A protein surface that mixes strand backbone, greasy side chains and charged groups poses a chemical problem: a binder must cover the nonpolar parts without leaving buried polar groups short of partners. Here that surface belongs to a HAD family hydrolase from Pseudomonadota, and the design is a 64-residue minibinder.

Target sequence: MRLALFDLDNTLLAGDSDHSWGEWLCQRGLVDAAEYQARNDAFYADYVAGKLDVRAYQAFTQAILGRTEMAQLETWHRQFMQEVIEPIVLAKGEALLAEHRAAGDRLVIITATNRFVTGPIAERLGVETLIATECEMRDGRYT

Starting binder: QDYAVRAIKNEDVVLYPSIDLKKRNEEEREIFVDHIRRAIRIFLGDDDVDEIELKSDGDELVIV

Co-folded model of the target and the binder:
């Protein structure tokens, strides 16, 4: 039995879950699209260029979580899973997960993206253990 | 630029990092390494976590 560790974005998904979440929110009109889209795109451009300010980006993504009730966030994320994540799950990644699962290996997804965005993705992939960026919560709500 | 983008393994661990790992800045790579250490601590134990070594030999990660 081995420990099998998988990066999520661009490894098990054909894309970036964090940027896609921001983009989906804009497309559905759930945030001020013009300002939010511009900021989300600027952070992604910095990420592609290898110069992302990780702390500034985490604060940016966390702001929508802190101002929205958990039931609403969960409803939005279910739609996001169907519309955005499901089409980009990589079949080769799923086959690799299945191979290690059949070998009795312990599966772990590792990601720099926060647990809110990535938790349901790990569940969809059948991976019980997710090590993700944690966002502060208080009384069942993001802060 | 110090991390490999392929399966990295020893007897106990197999790692599949992102193919773009070498394009990550130092802060992002540190987060990735910290997450690997957390996984090893959880499943293999505290004594094994100090055995992780990332080598800057091209894009290679090494588990010692």

All structures here are models, so every effect on binding is a prediction rather than a measurement.

At the start, the binder's second strand pairs with the target backbone at L3, L5 and D7. Its helix lies across target V108, I110 and I131, with one end near target Y47 and L52. Each variant is made from, and compared with, the best design so far, the incumbent.

## Positions 13 and 25

What happens when the binder takes V13I/N25S? The pair is computed to be neutral, and the starting design remains the incumbent. On the strand, V13 rests against target L5, whereas I13 only grazes L3 and L5. In the helix, serine trades the hydrogen bond from N25 to the target L52 backbone for contact with G50 and K51.

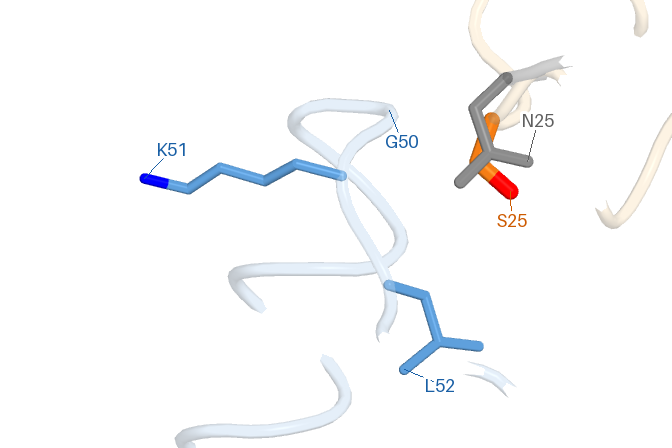
N25S near target G50, K51 and L52, with the old side chain gray, the new one orange and target residues blue. Here and below, any dashes link polar atoms that lie close in one sampled model; some don't hold up in repeat predictions, and the text doesn't count them.

## Position 8

Does I8L, in the binder's first strand, make a difference? It is computed to be neutral and is not kept. Neither isomer stays in contact with the target, which probably explains the indifference, although binder I31 does pick up target V54.

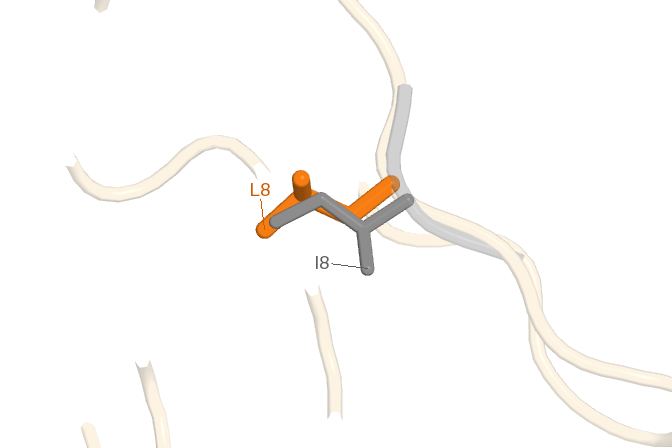
I8L, with no target residue near enough to draw.

## Position 24

How does R24L fare in the binder's helix? The computed effect is negligible, and the incumbent stays. Arginine lies against target Y47 and hydrogen-bonds to it, while leucine makes no lasting contact. That interaction appears to be dispensable.

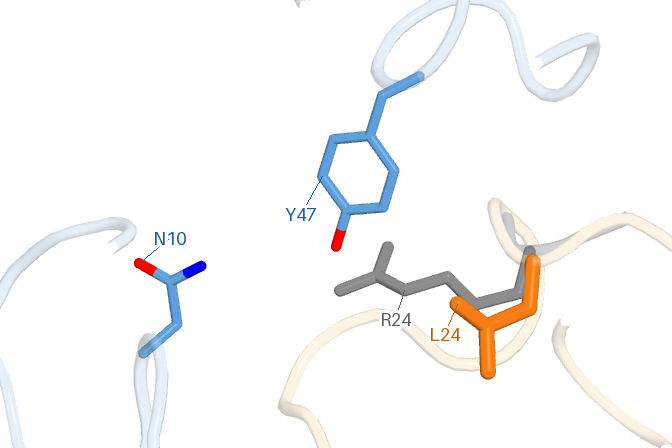
R24L with target N10 and Y47.

## Position 28

What does E28M do, a helical turn further on? It is computed to be favorable and becomes the incumbent. Methionine touches the same target residues as glutamate, Y47, L52 and V54, and binder N25 gains contact with G50. These neighbors are largely nonpolar, so an uncharged side chain plausibly spares the cost of stripping water from a carboxylate.

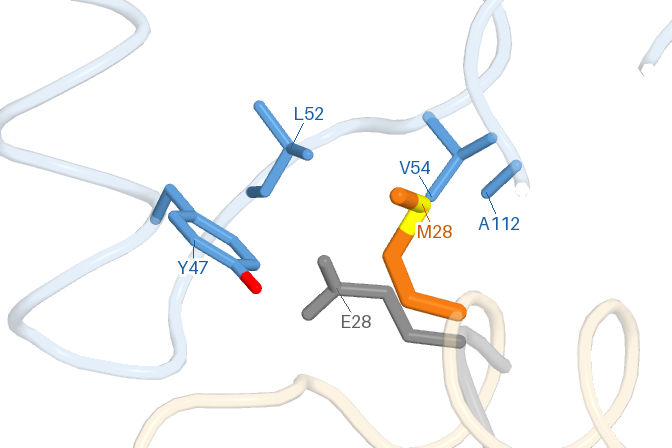
E28M with target Y47, L52, V54 and A112.

## Positions 3 and 27

What comes of Y3R/E27Y? This variant is computed to be unfavorable and is dropped. Binder loop residue Y3 lies against target T11 and L90, and arginine keeps neither contact. In the helix, Y27 touches target V54 just as glutamate does, while M28 loses L52. Lost nonpolar contact may be the cost, but neither mutation is tested alone.

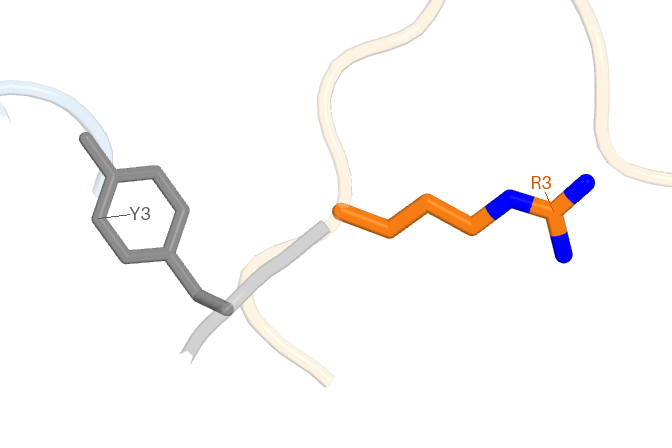
Y3R, with the old binder overlaid on the new pose and no target residue near enough to draw.

## Position 32

How does the helix respond to F32H? The exchange is computed to be neutral, so phenylalanine stays. It sits against target D7 and I110, whereas the smaller, more polar histidine meets A112. One ring's contacts seem to be worth about as much as the other's.

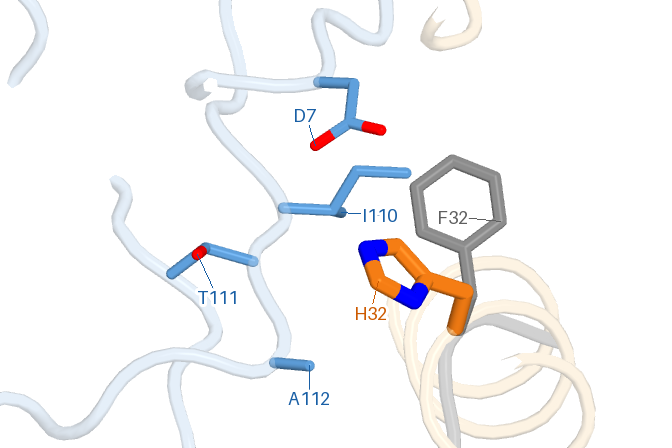
F32H with target D7, I110, T111 and A112.

## Position 25

What about N25I? The mutation is computed to be unfavorable and is discarded. Binder N25 hydrogen-bonds to the target backbone at K51 and L52. Isoleucine touches G50 and L52 but cannot make those bonds, and binder M28 loses both L52 and V54. Since serine gives up the L52 bond in a neutral variant, the disturbance around M28 may matter more.

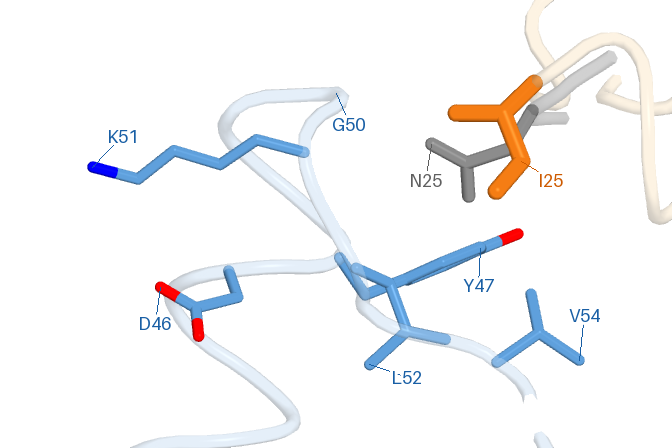
N25I with target D46, Y47, G50, K51, L52 and V54.

## Positions 12 and 25

Where does D12P/N25F lead? It is computed to be favorable, and both mutations enter the incumbent. On the strand, proline keeps the backbone hydrogen bond to target L3, presumably through its carbonyl, and adds contact with R2. F25, unlike asparagine, has no persistent target contact.

Elsewhere, binder V13 meets target L3, and binder S18 and D20 gain hydrogen bonds to D7 and N10. Binder V14, E27 and M28 lose target H100, V54 and L52, respectively. The binder may be settling differently along the strand, though neither mutation can take the credit alone.

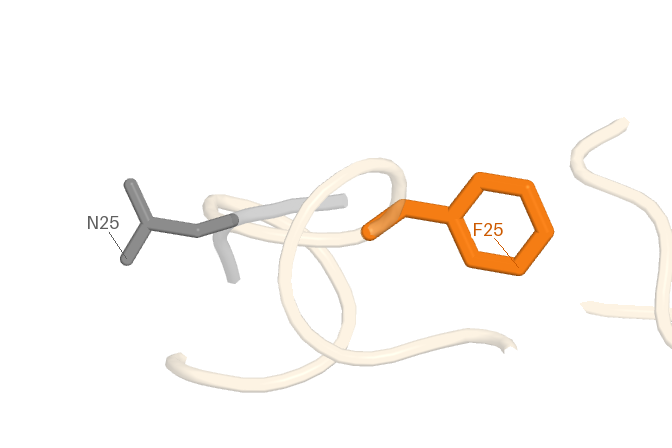
N25F, with the old binder overlaid on the new pose and no target residue near enough to draw.

## Position 15

How much does L15V matter in the pairing strand? It is computed to be strongly unfavorable, and leucine stays. Both side chains touch target L5, so the contacts alone do not explain the result. The shorter valine may fill the space less completely.

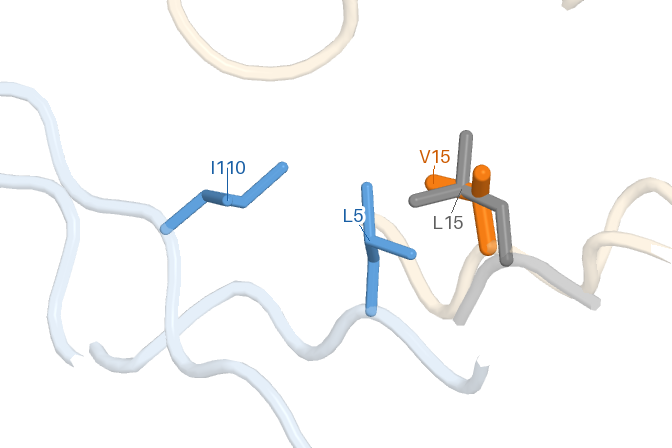
L15V with target L5 and I110.

## Positions 11 and 43

What follows from E11P/F43M? The pair is computed to be unfavorable and is not kept. Binder P11 sits against target M1, which glutamate only brushes. In the helix, M43 retains phenylalanine's partners, target L3, R106, V108 and T129, and adds a backbone hydrogen bond to R106, but binder A39 loses V108. A flexible chain may fill this patch less well than a ring, although proline could also be responsible.

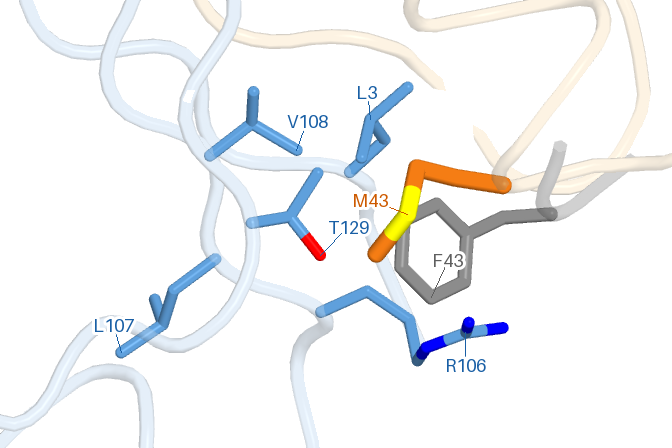
F43M with target L3, R106, L107, V108 and T129.

## Position 24 again

How does R24Y compare with the incumbent? It is computed to be unfavorable, so arginine remains. Tyrosine exchanges contact with target Y47 for a hydrogen bond to D7. Binder F32 gains target A112, while binder D20 loses its bond to N10. Because leucine also abandons Y47, at no evident cost, the rearrangement near D7 and N10 is the likelier cause.

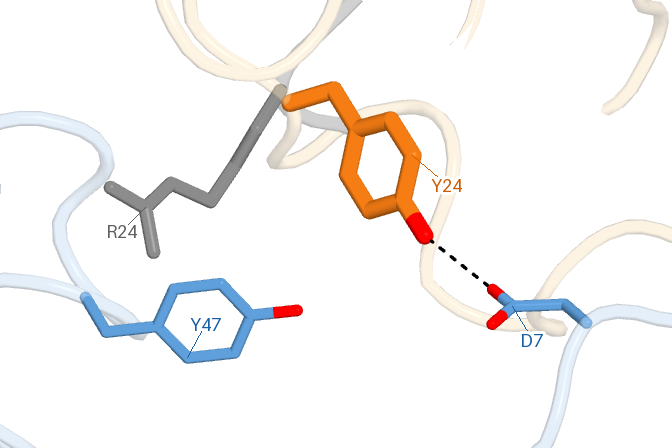
R24Y with target D7 and Y47.

## Position 43

What is the effect of F43N alone? It is computed to be strongly unfavorable and is rejected. Phenylalanine spans target L3, R106, V108 and T129, but with asparagine the model cannot place the binder reliably. A short polar amide probably cannot cover this patch, whereas the variant carrying methionine still reaches all of it.

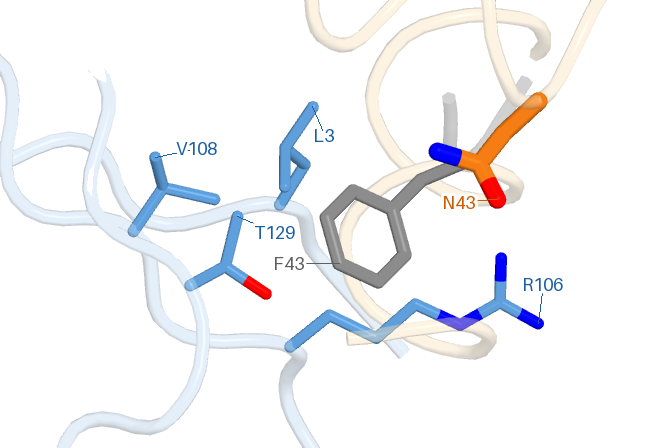
F43N overlaid on the earlier design's pose, with target L3, R106, V108 and T129.

## Position 38

Does R38Y shift the balance? The helix mutation is computed to be neutral, leaving the incumbent in place. Both residues lie against target I131. Tyrosine removes a positive charge near target R115, but binder A39 loses V108, and the two effects may cancel.

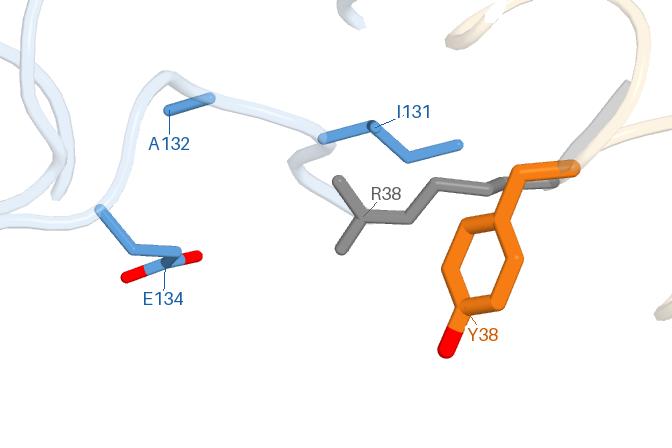
R38Y with target I131, A132 and E134.

## Positions 17 and 43

How does P17Y/F43M turn out? This combination is computed to be unfavorable and is set aside. M43 again keeps phenylalanine's partners and adds the backbone bond to target R106. At the end of the binder's strand, tyrosine skims target D7 and T11 as proline does, yet neighboring S18 loses its hydrogen bonds and packing with D7. Either mutation could carry the penalty.

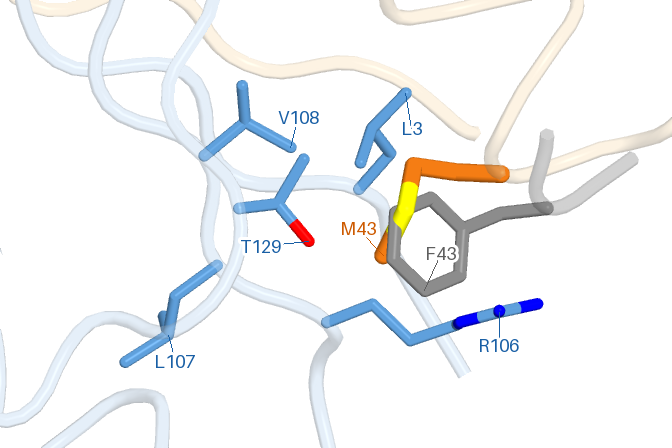
F43M with target L3, R106, L107, V108 and T129.

## Position 15 again

What does L15K bring? It is computed to be strongly unfavorable, and the incumbent stands. Leucine rests on target L5, while the lysine variant has no trustworthy modeled placement. Burying a charge there is probably costly. Together with valine, this suggests that the position needs both nonpolar character and enough reach.

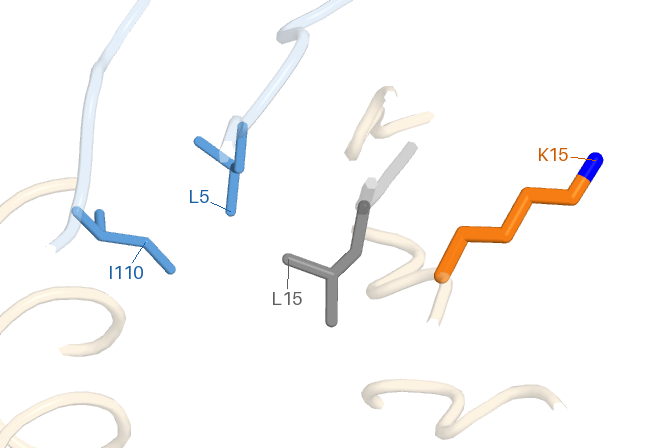
L15K overlaid on the earlier design's pose, with target L5 and I110.

## Positions 11 and 44

What results from E11D/L44Y? The variant is computed to be favorable and takes over as the incumbent. On the strand, aspartate sits against target M1, which glutamate only grazes. At the helix end, tyrosine keeps leucine's contact with target L3 and also lies against R106 and hydrogen-bonds to it. A ring with a hydroxyl plausibly suits that mixed greasy and polar surface, though the gain belongs to the pair.

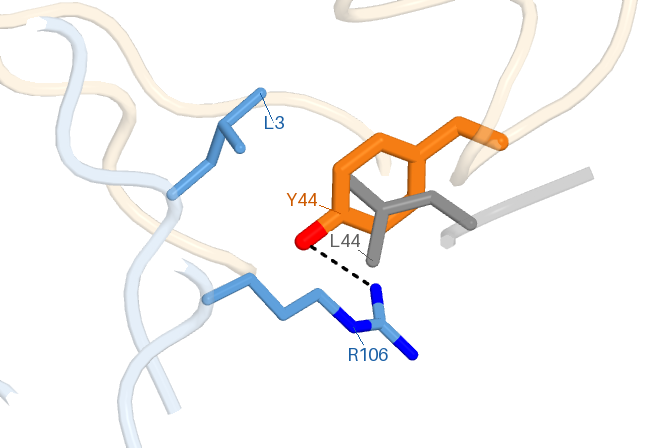
L44Y with target L3 and R106.

## Positions 17 and 40

How does the binder take P17L/I40L? The pair is computed to be strongly unfavorable and is dropped. Helix position 40 has only glancing contact with target L3 either way. L17 touches target D7 more fully than proline does, and binder I42 gains I131, but S18 loses its hydrogen bonds to D7 and binder D11 leaves M1. Proline's rigidity may help position S18.

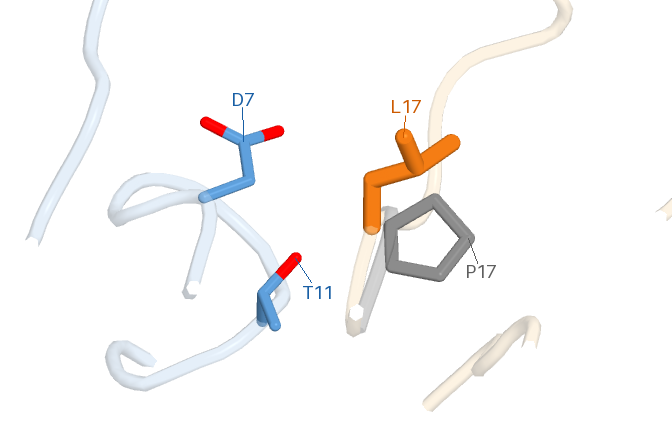
P17L with target D7 and T11.

## Positions 14 and 17

And V14I/P17L? It is computed to be strongly unfavorable and is not kept. Binder I14 preserves the backbone pairing with target L3 and L5 and adds R2, while L17 again meets D7. Binder V5 gains target T11, but binder D11 and P12 lose M1 and R2, and S18 loses its backbone bond to D7. That bond disappears in every variant replacing P17, which casts suspicion on the substitution without isolating it.

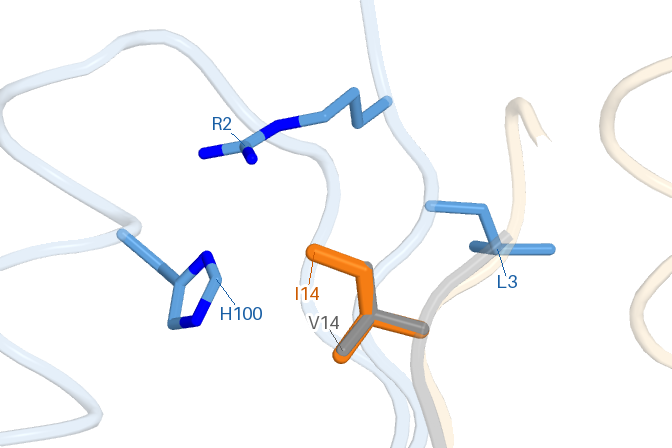
V14I with target R2, L3 and H100.

## Positions 14 and 18

What does V14I/S18P do? This variant is computed to be strongly unfavorable, and the incumbent holds. I14 again adds target R2. In the binder's loop, serine hydrogen-bonds to target D7 and T11 and touches N10, whereas proline, with neither a hydroxyl nor a backbone NH, makes no stable contact. Binder D11 also loses M1, and D20 loses its bond to N10.

New contacts, including a salt bridge from binder R24 to target D7, evidently do not compensate. The lost hydrogen bonds are a plausible cause, but V14I may contribute.

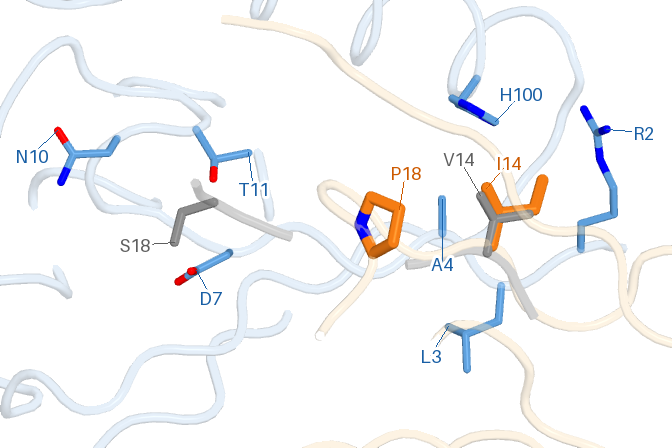
V14I/S18P with target R2, L3, A4, D7, N10, T11 and H100.

## The resulting design

The best design carries E11D/D12P/N25F/E28M/L44Y. Relative to the start it is computed to be strongly favorable, and its interface is predicted with confidence.

Final binder: QDYAVRAIKNDPVVLYPSIDLKKRFEEMREIFVDHIRRAIRIFYGDDDVDEIELKSDGDELVIV

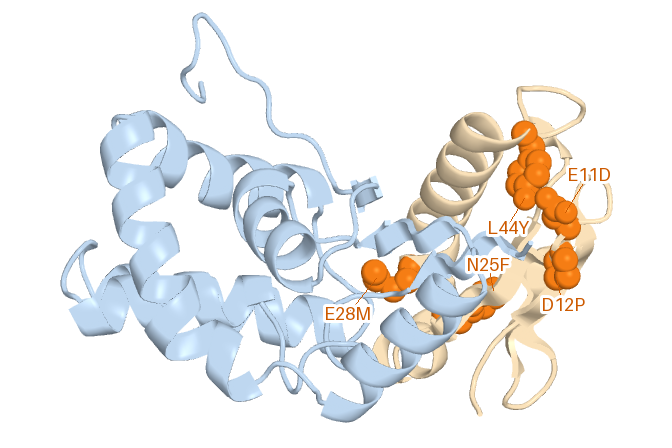
The whole final complex, with the target pale blue, the binder pale orange and side chains that differ from the start as orange spheres.

## What this target wants

The predictions favor a binder strand that pairs through P12, V14 and Y16 with the target backbone at L3, L5 and D7. Position 15 does best with leucine against target L5. Binder Y16, never varied, covers target F6, L96 and H100. Just beyond it, the models favor keeping P17 and a hydrogen-bonding S18 beside target D7 and T11, although that evidence comes from paired mutations.

On the helix, they favor a large nonpolar side chain at 43, with phenylalanine the best tried, over target L3, R106, V108 and T129. Tyrosine at 44, reaching target R106, is favored together with aspartate at 11. Binder F32 and H35 cover target I110, and positions 32 and 38 tolerate the alternatives tried. Methionine is preferred to glutamate at 28 while it faces target Y47, L52 and V54, though those contacts are absent from the final model.

The predictions argue against a shorter or charged side chain at 15, a small polar one at 43, and changes that pull S18 away from target D7.